# Substitutions in a minibinder against bleomycin resistance protein

The target was bleomycin resistance protein: MEEYWNPMVPELSVSNFEESLNFYQNLLGFKIRNQRSNPDFAYLENEKAQIMLEQIHDTGWVTGELEYPLGRGVNFQIELTDISPILERLNAANVVLYREPNENWYDEGNVLSGQREFLVQDPDGYLLRFTQYLGEKPQVLY

The starting minibinder was: MKLSKRQRKRNRKRYRKYMRRMRKLAGQRAATSDSMDRIRLRVAILALHTAALRNAVTPQEKADAMALFEVARDGRDPSGLDLPSLN

Modelled complex:
Amino acid sequence: MEEYWNPMVPELSVSNFEESLNFYQNLLGFKIRNQRSNPDFAYLENEKAQIMLEQIHDTGWVTGELEYPLGRGVNFQIELTDISPILERLNAANVVLYREPNENWYDEGNVLSGQREFLVQDPDGYLLRFTQYLGEKPQVLY
Amino acid sequence: MKLSKRQRKRNRKRYRKYMRRMRKLAGQRAATSDSMDRIRLRVAILALHTAALRNAVTPQEKADAMALFEVARDGRDPSGLDLPSLN
């Protein structure tokens, strides 16, 4: 079976590959598409979202000195069909969130459209924004 | 950016709170062998490091936050680490 590669896939340099892979796989529900060693590397997928993790190493493609939290100035929006299972696992593991879940309804004329989201940092500080589309509901316009 | 006198005092209080908590959690992480607990503590420590950096006013405060986080990241016991900003 031929696997689809997203046209854009972020590759995150991680300080402890085993801990990061455990976090993404067991708490965030990502599945391994491909995994290698020397250096440790994983290509991960959750629905249509794809992320690569690579252990920080001497010849890695980094553009400067790494300071924590990593990934300053970016965040990764990850839309899933249901974000509740991830929230439940994070809460059960007592993992602190960057921003608690919130729900927003946007005015689109005859309907309101809903989105639920929360934010969490991974073990190196990469900011992940998990979103869920909640559908639409009627709006009475007078 | 120039902080007001009141804002610097508030930031310093928050900084010290986050640093003390980070040091406590770093000690807990160094003492535990359970992999999920180590990951949970790593994420909590990183959140405190981020908060401490946001409230750091002086170069010494920034340096201490970085030094404590490096010890914690490596899973080492922070007891004995010199943190002048907390004296």
């Amino acid at each position: 079976m031929e696997e689809y590669w997203n046209p854009m896939v972020p590759e995150l340099s991680v300080s402890n590959f085993e801990e990061s892979l455990n976090f993404y796989q067991n708490l965030l529900g990502f599945k391994i598409r491909n995994q290698r060693s020397n250096p440790d590397f994983a290509y991960l997928e959750n629905e249509k979202a794809q992320i690569m993790l690579e252990q920080i190493h001497d010849t890695g493609w980094v553009t400067g000195e790494l300071e924590y939290p990593l990934g300053r100035g970016v965040n990764f929006q990850i839309e899933l069909t249901d974000i509740s299972p991830i929230l439940e696992r994070l809460n059960a593991a007592n993992v602190v969130l960057y921003r608690e879940p919130n729900e927003n309804w946007y005015d689109e004329g005859n309907v309101l459209s809903g989105q639920r989201e929360f934010l969490v940092q991974d073990p190196d500080g990469y900011l992940l924004r998990f979103t869920q589309y909640l559908g639409e509901k009627p709006q009475v316009l007078y | 950016m120039k902080l007001s006198k009141r804002q610097r005092k508030r930031n310093r209080k928050r900084y010290r709170k986050y640093m003390r908590r980070m040091r406590k959690l770093a000690g807990q992480r160094a003492a535990t062998s359970d992999s999920m607990d180590r990951i949970r503590l790593r994420v909590a420590i990183l959140a405190l490091h981020t908060a401490a950096l946001r409230n750091a006013v002086t170069p010494q405060e920034k340096a201490d936050a970085m030094a404590l986080f490096e010890v914690a990241r490596d899973g080492r016991d922070p007891s004995g680490l010199d943190l002048p900003s907390l004296n």

Every structure here was predicted, and every change in binding came from a computational assessment of those structures, not from measurement.

## T50M

The first mutant put methionine in place of T50, on the binder's second helix, where threonine only grazed the target's P69 and Q121. It was predicted to bind far worse, and the starting sequence remained the working design. The mutant could not be placed reliably on the target. Possibly the longer side chain lacked room.

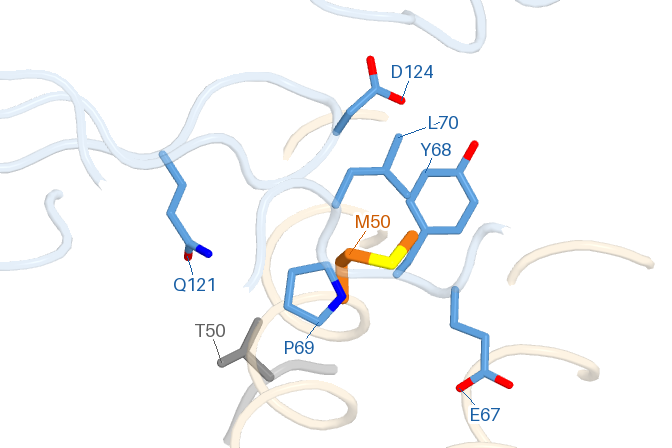
T50M is overlaid on the earlier pose near target Y68, P69 and Q121, with the old side chain gray, the new one orange and target residues blue. The close-ups each come from a single predicted structure, whose polar contacts are dashed; a bond that most other predictions lack is treated as absent in the text.

## I39H+L53V

Next came two substitutions on the same helix. I39 rested against the target's E19, N22 and F23, while L53 just brushed its Y68, P69 and R72. The pair ranked far worse and was dropped. No dependable bound structure emerged. A polar histidine may have suited the surface near F23 poorly, but neither substitution was tested alone.

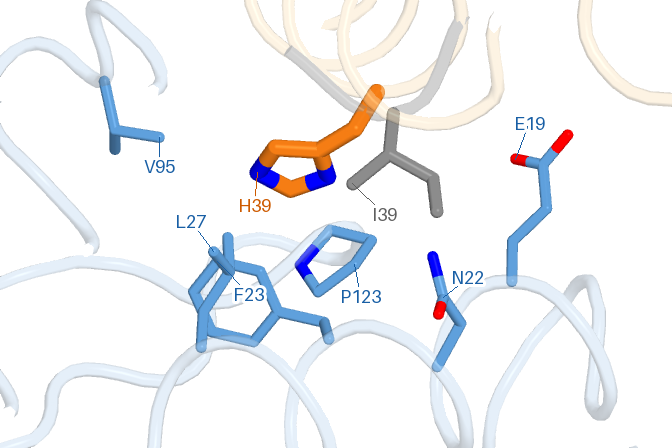
I39H is shown with target E19, N22, F23 and L27.

## L46Y

Binder L46, also on the second helix, lay against the target loop residues P69, D124 and G125. With tyrosine there, the design was predicted to bind far worse, so leucine stayed. The binding arrangement became uncertain, perhaps because these loops could not accommodate a large, rigid ring.

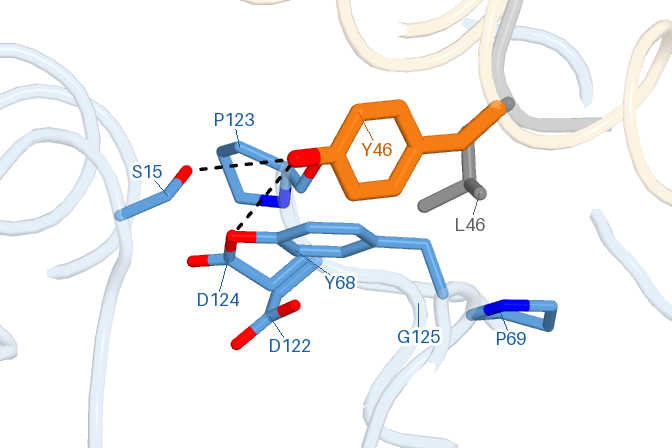
L46Y appears among target P69, P123, D124 and G125.

## H49I+F69Y

This mutant altered two binder residues that leaned on target Y68: H49, which also hydrogen-bonded to its backbone, and F69 on the third helix. It ranked far worse and was set aside. There was no trustworthy complex to inspect. Isoleucine's side chain cannot form histidine's hydrogen bond, though that need not have been the cause.

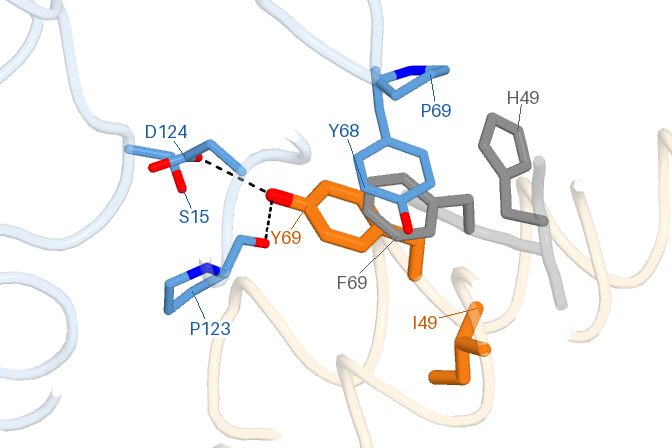
H49I and F69Y are drawn with target Y68, P69 and P123.

## M36L

On the binder's second helix, M36 made a hydrophobic contact with target L27. Exchanging it for leucine left the ranking about the same, and the working design kept methionine. Leucine met L27 too, suggesting that either nonpolar side chain could cover this spot.

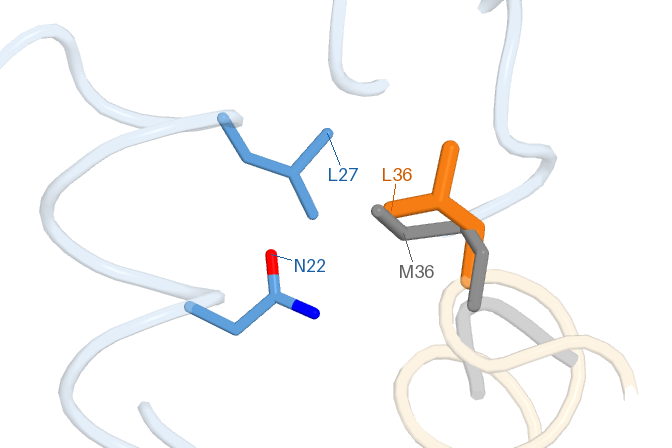
M36L is shown beside target N22 and L27.

## R42I+L46T

These substitutions sat one turn apart on the second helix. R42 formed salt bridges with target E19 and D124, hydrogen-bonded to S15 and the P123 backbone, and lay against P123. Binder L46 touched target P69, D124 and G125. The mutant was predicted to bind far better and became the working design.

I42 retained the contact with P123, while T46 now hydrogen-bonded to that proline's backbone. Binder T50 also gained a hydrogen bond to target Q121. Plausibly, two compact residues shared the work well, isoleucine covering the nonpolar proline and threonine satisfying its carbonyl, without the cost of immobilizing a long arginine. Their separate contributions remained unknown.

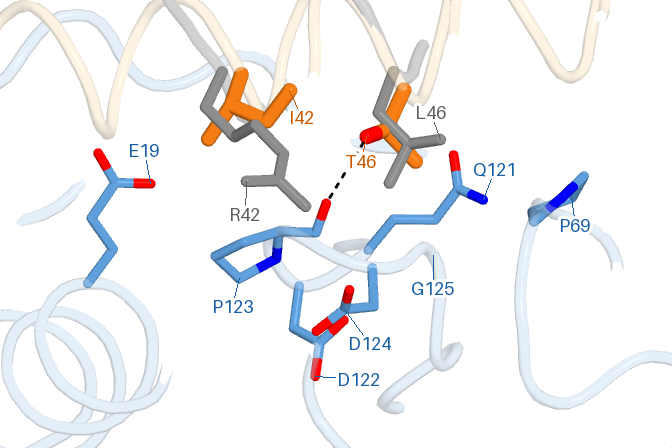
R42I and L46T appear with target E19, Q121, P123 and D124.

## T50Q

Glutamine then replaced binder T50, the hydrogen-bond partner of target Q121. This ranked worse and was not kept. Q50 preserved the bond and pressed against target P69, but binder M36, I39 and V43 lost their respective contacts with target A93, E19 and P123. A longer side chain may have nudged the helix out of position, which would also fit the methionine result.

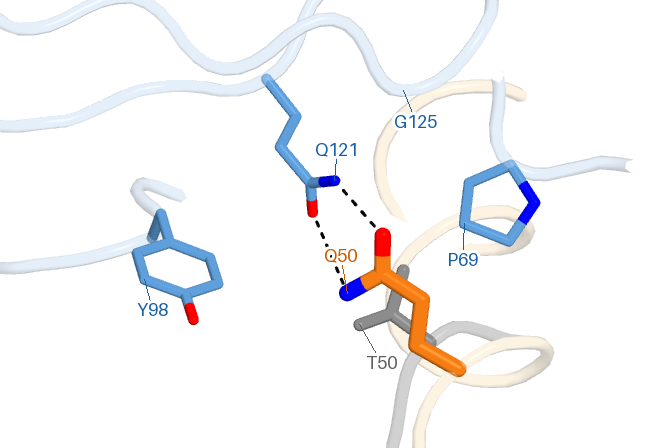
T50Q is drawn near target P69, Y98 and Q121.

## H49Y

Here tyrosine took the place of binder H49, which sat against target Y68 and bonded to its backbone. Predicted binding was essentially unchanged, so histidine stayed. Tyrosine preserved both interactions and reached target P69, while binder T46 settled against target P123. Another ring with a hydrogen-bond donor could apparently do the same job, with no clear benefit from the added contacts.

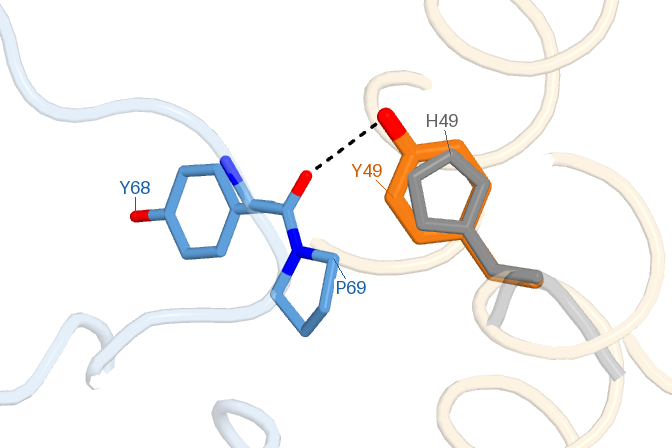
H49Y is shown with target Y68 and P69.

## R40A+F69Y

R40, on the binder's second helix, touched target N94, and F69 on the third touched target Y68. Changing them to alanine and tyrosine gave a mutant that ranked worse, and neither was retained. A40 contacted target V95 instead, while Y69 kept Y68 and added a hydrogen bond to the target's P123 backbone. Binder R38 lost its salt bridge to target E19. The losses may have outweighed the new bond.

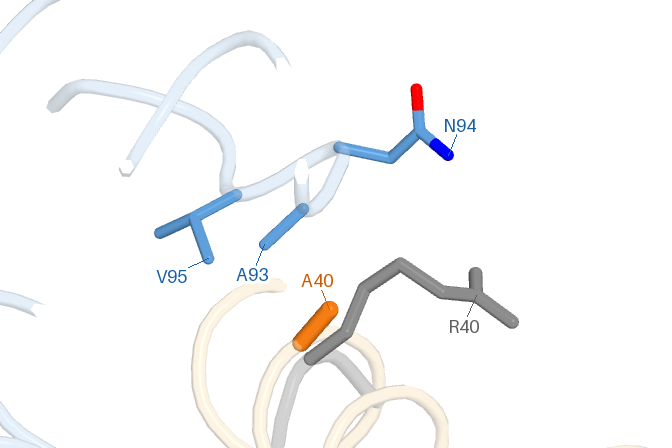
R40A appears beside target A93, N94 and V95.

## L53Y

Binder L53 made only glancing contact with target Y68, P69 and R72. A tyrosine in its place was predicted to bind worse and was discarded. The ring merely skimmed target E67 and R72, and binder R73 gained a hydrogen bond to Y68. These contacts did not explain the decline.

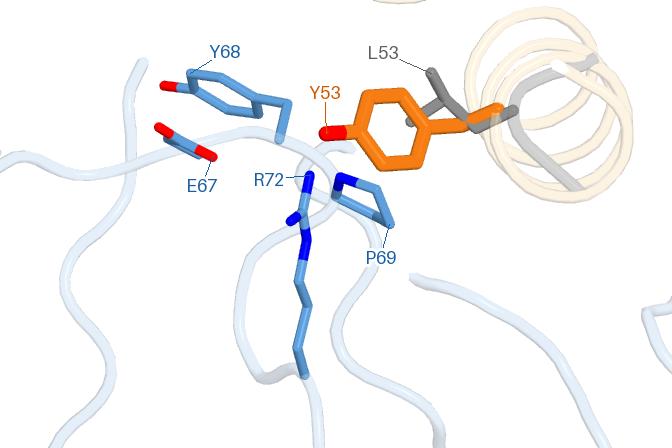
L53Y is drawn with target E67, Y68, P69 and R72.

## R40V+T46F

Valine replaced binder R40, next to target N94, and phenylalanine replaced T46, which bonded to the target's P123 backbone. The result ranked far worse than the working design, which stood. V40 still touched N94. F46 spread across target P69, P123, D124 and G125 but could not make the hydrogen bond. Binder V43 lost target F23 and P123, and binder M36 lost target A93, as though the ring had wedged the helix away, although valine may have contributed.

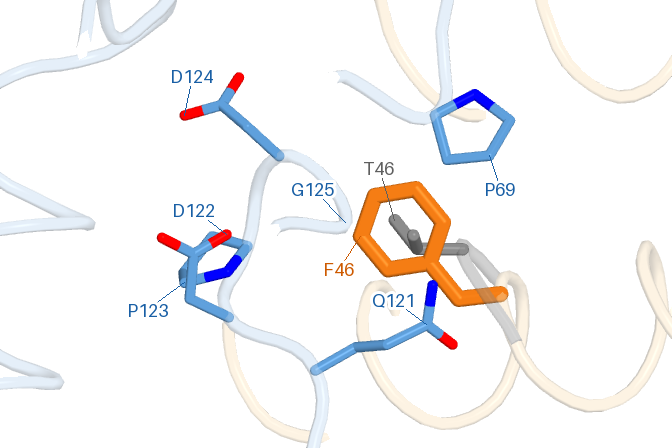
T46F is shown among target P69, P123, D124 and G125.

## M66D+F69Y

Both substitutions fell on the binder's third helix, where M66 contacted target E67 and F69 contacted target Y68. The mutant ranked about level with the working design and was not adopted. D66 scarcely reached Y68. Y69 held that contact and again bonded to the target's P123 backbone, while binder H49 lost its backbone bond to Y68. Gains and losses may have cancelled, or each may have mattered little.

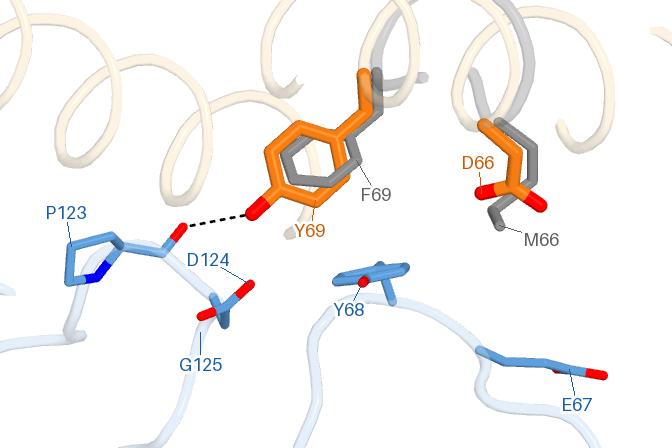
M66D and F69Y appear near target E67, Y68 and P123.

## T46S

This substitution removed just a methyl group from binder T46, whose hydroxyl bonded to the backbone of target P123. The mutant was predicted to bind worse, and threonine remained. Serine made the same bond, and binder R73 gained one to target Y68. A hydroxyl alone therefore seemed insufficient. Threonine's methyl may have filled a little space or steadied the hydroxyl's orientation.

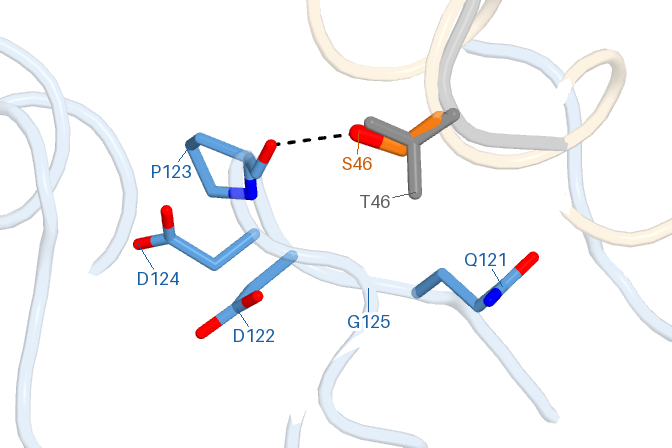
T46S is drawn with target Q121, P123 and G125.

## I39F

Binder I39, nestled against E19, N22 and F23 on a target helix, was changed to phenylalanine. The design ranked far worse, so isoleucine stayed. As with the mutant carrying histidine here, no reliable binding geometry was found. The site probably needed an aliphatic shape as well as hydrophobic character.

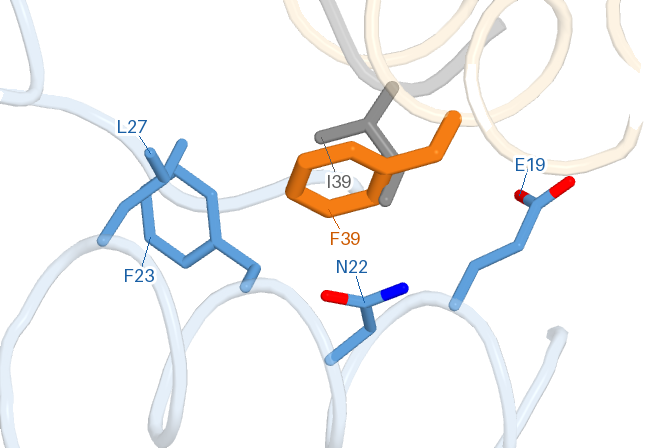
I39F is shown near target E19, N22, F23 and L27.

## H49F

Phenylalanine was next at binder position 49, where histidine both touched target Y68 and bonded to its backbone. This mutant was predicted to bind far worse and went no further. F49 lay against target Y68 and P69 without the bond, and binder M36 and R40 lost target A93 and N94, respectively. The contrast with tyrosine suggested that this ring needed a polar group. Still, M66D+F69Y had lost the same bond at no net cost, so the wider shifts may also have mattered.

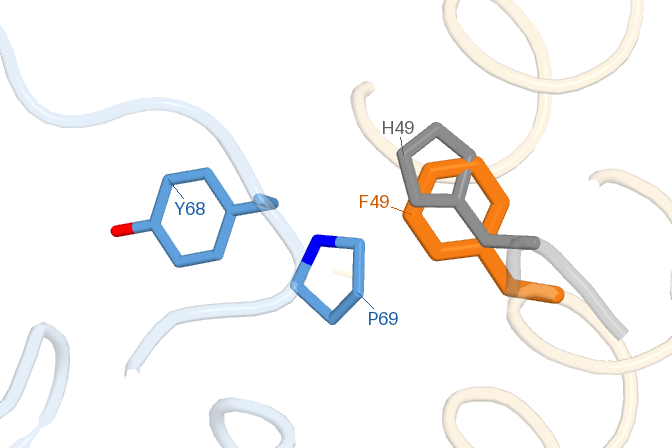
H49F appears beside target Y68 and P69.

## S35T+T46H

On the second helix, S35 lightly touched target N22, and T46 held the target's P123 backbone. With threonine and histidine in these places, the mutant ranked far worse and was left behind. T35 met target E19 and N22. H46 contacted target P69, D124 and G125 and bonded to the backbones of P123 and G125. However, binder V43 lost target F23 and P123, and binder H49 lost its bond to target Y68. A ring at 46 again seemed to disturb the surrounding fit, though S35T could have shared responsibility.

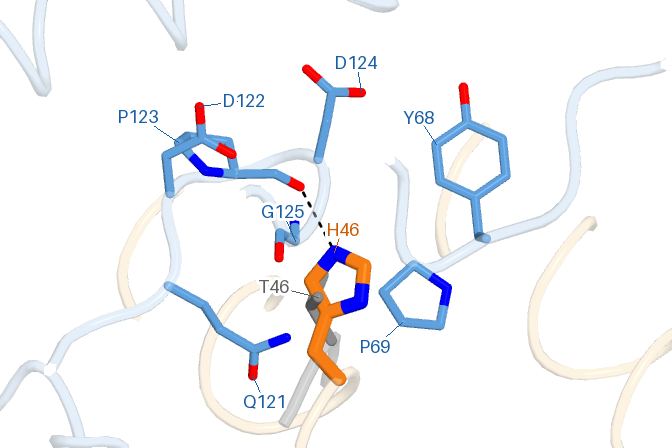
T46H is drawn among target P69, P123, D124 and G125.

## A47Q

A47, on the binder's second helix, hardly reached target V96 and Q121. Lengthened to glutamine, it gave a mutant that was predicted to bind better and became the working design. Q47 lay along target V96 and Y98 and hydrogen-bonded to the backbone of L97. Glutamine likely spanned a gap that alanine had left open, bringing its amide to an available backbone partner.

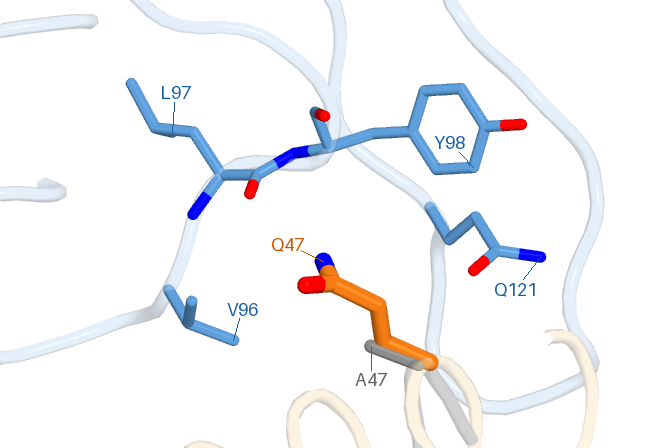
A47Q is shown with target V96, L97, Y98 and Q121.

## I39L+R73Y

Leucine replaced binder I39, which faced target E19, N22 and F23, and tyrosine replaced R73, which touched target S15 and Y68 from the third helix. Together they ranked worse and were not carried forward. L39 kept the same partners. Y73 retained S15 but traded Y68 for target N16, P123 and D124, hydrogen-bonding to D124, and binder T46 gained contact with target Q121. Meanwhile, binder R38 lost its salt bridge to E19, and binder V43 lost P123. Those losses may have driven the decline, but could not be assigned to either substitution.

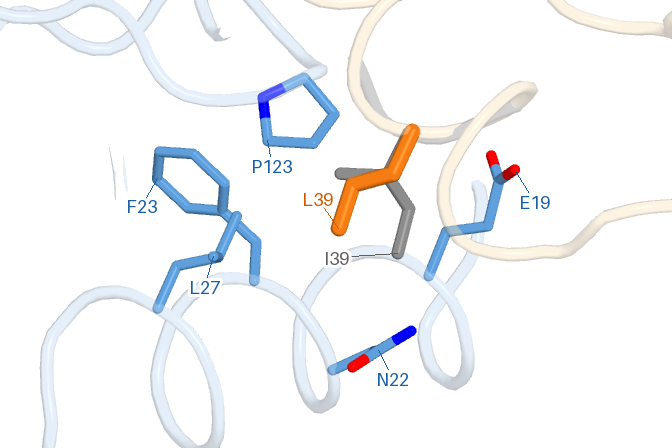
I39L appears near target E19, N22 and F23.

## R29H+R40Y

R29, on the binder's first helix, formed a salt bridge with target E19, while R40 rested on target N94 and V95. Substituting histidine and tyrosine produced a mutant that ranked far worse, leaving the working design unchanged. Its placement on the target was uncertain. A shorter, mostly neutral histidine would be expected to weaken the salt bridge, and tyrosine may have fitted poorly, but the effects were not separated.

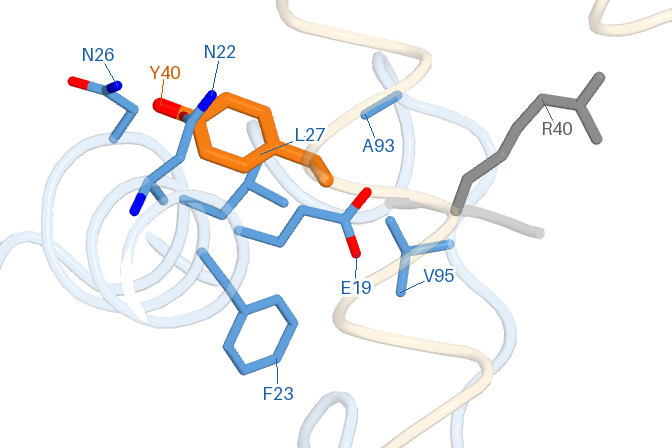
R40Y is overlaid on the earlier pose near target F23, L27, A93 and V95.

## What the predictions favored

The best design carried R42I+L46T+A47Q and was predicted to bind far better than the start, with a confidently modelled interface: MKLSKRQRKRNRKRYRKYMRRMRKLAGQRAATSDSMDRIRLIVAITQLHTAALRNAVTPQEKADAMALFEVARDGRDPSGLDLPSLN

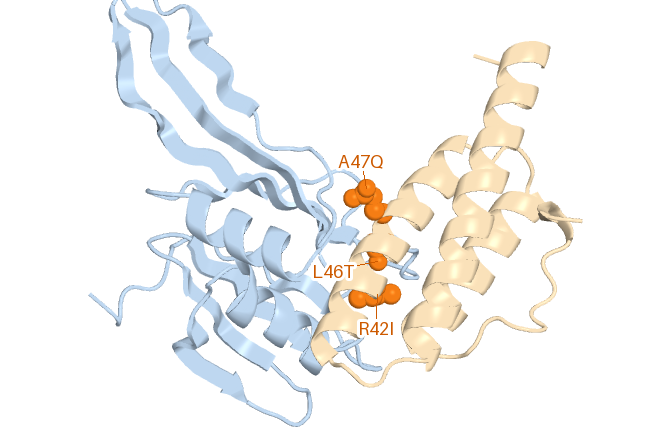
The final complex shows the target in pale blue, the binder in pale orange and the side chains of R42I, L46T and A47Q as orange spheres.

The predictions favored an interface carried mainly by the binder's second helix. Its nonpolar M36, I39, I42 and V43 covered the target surface around F23, L27, V95 and P123, with leucine an equal alternative at 36. Farther along, the preference was for hydrogen-bonding side chains of suitable reach: threonine at 46 for the target's P123 backbone, glutamine at 47 for its L97 backbone, histidine or tyrosine at 49 for its Y68 backbone, and threonine at 50 for its Q121.

Around this core, binder R29 and R38 paired with target E19, R40 lay on the target's N94 and V95, R54 bonded to its Y98, and F69 and R73 contacted its Y68. None of these binder positions was varied alone.

The predictions argued against rings at binder positions 39 and 46, serine at 46, longer side chains at 50, purely nonpolar ones at 49 and tyrosine at 53, though some of that evidence came from paired substitutions. Added size was favored where it appeared to fill a gap, and disfavored where new local contacts came at the expense of those along the rest of the helix.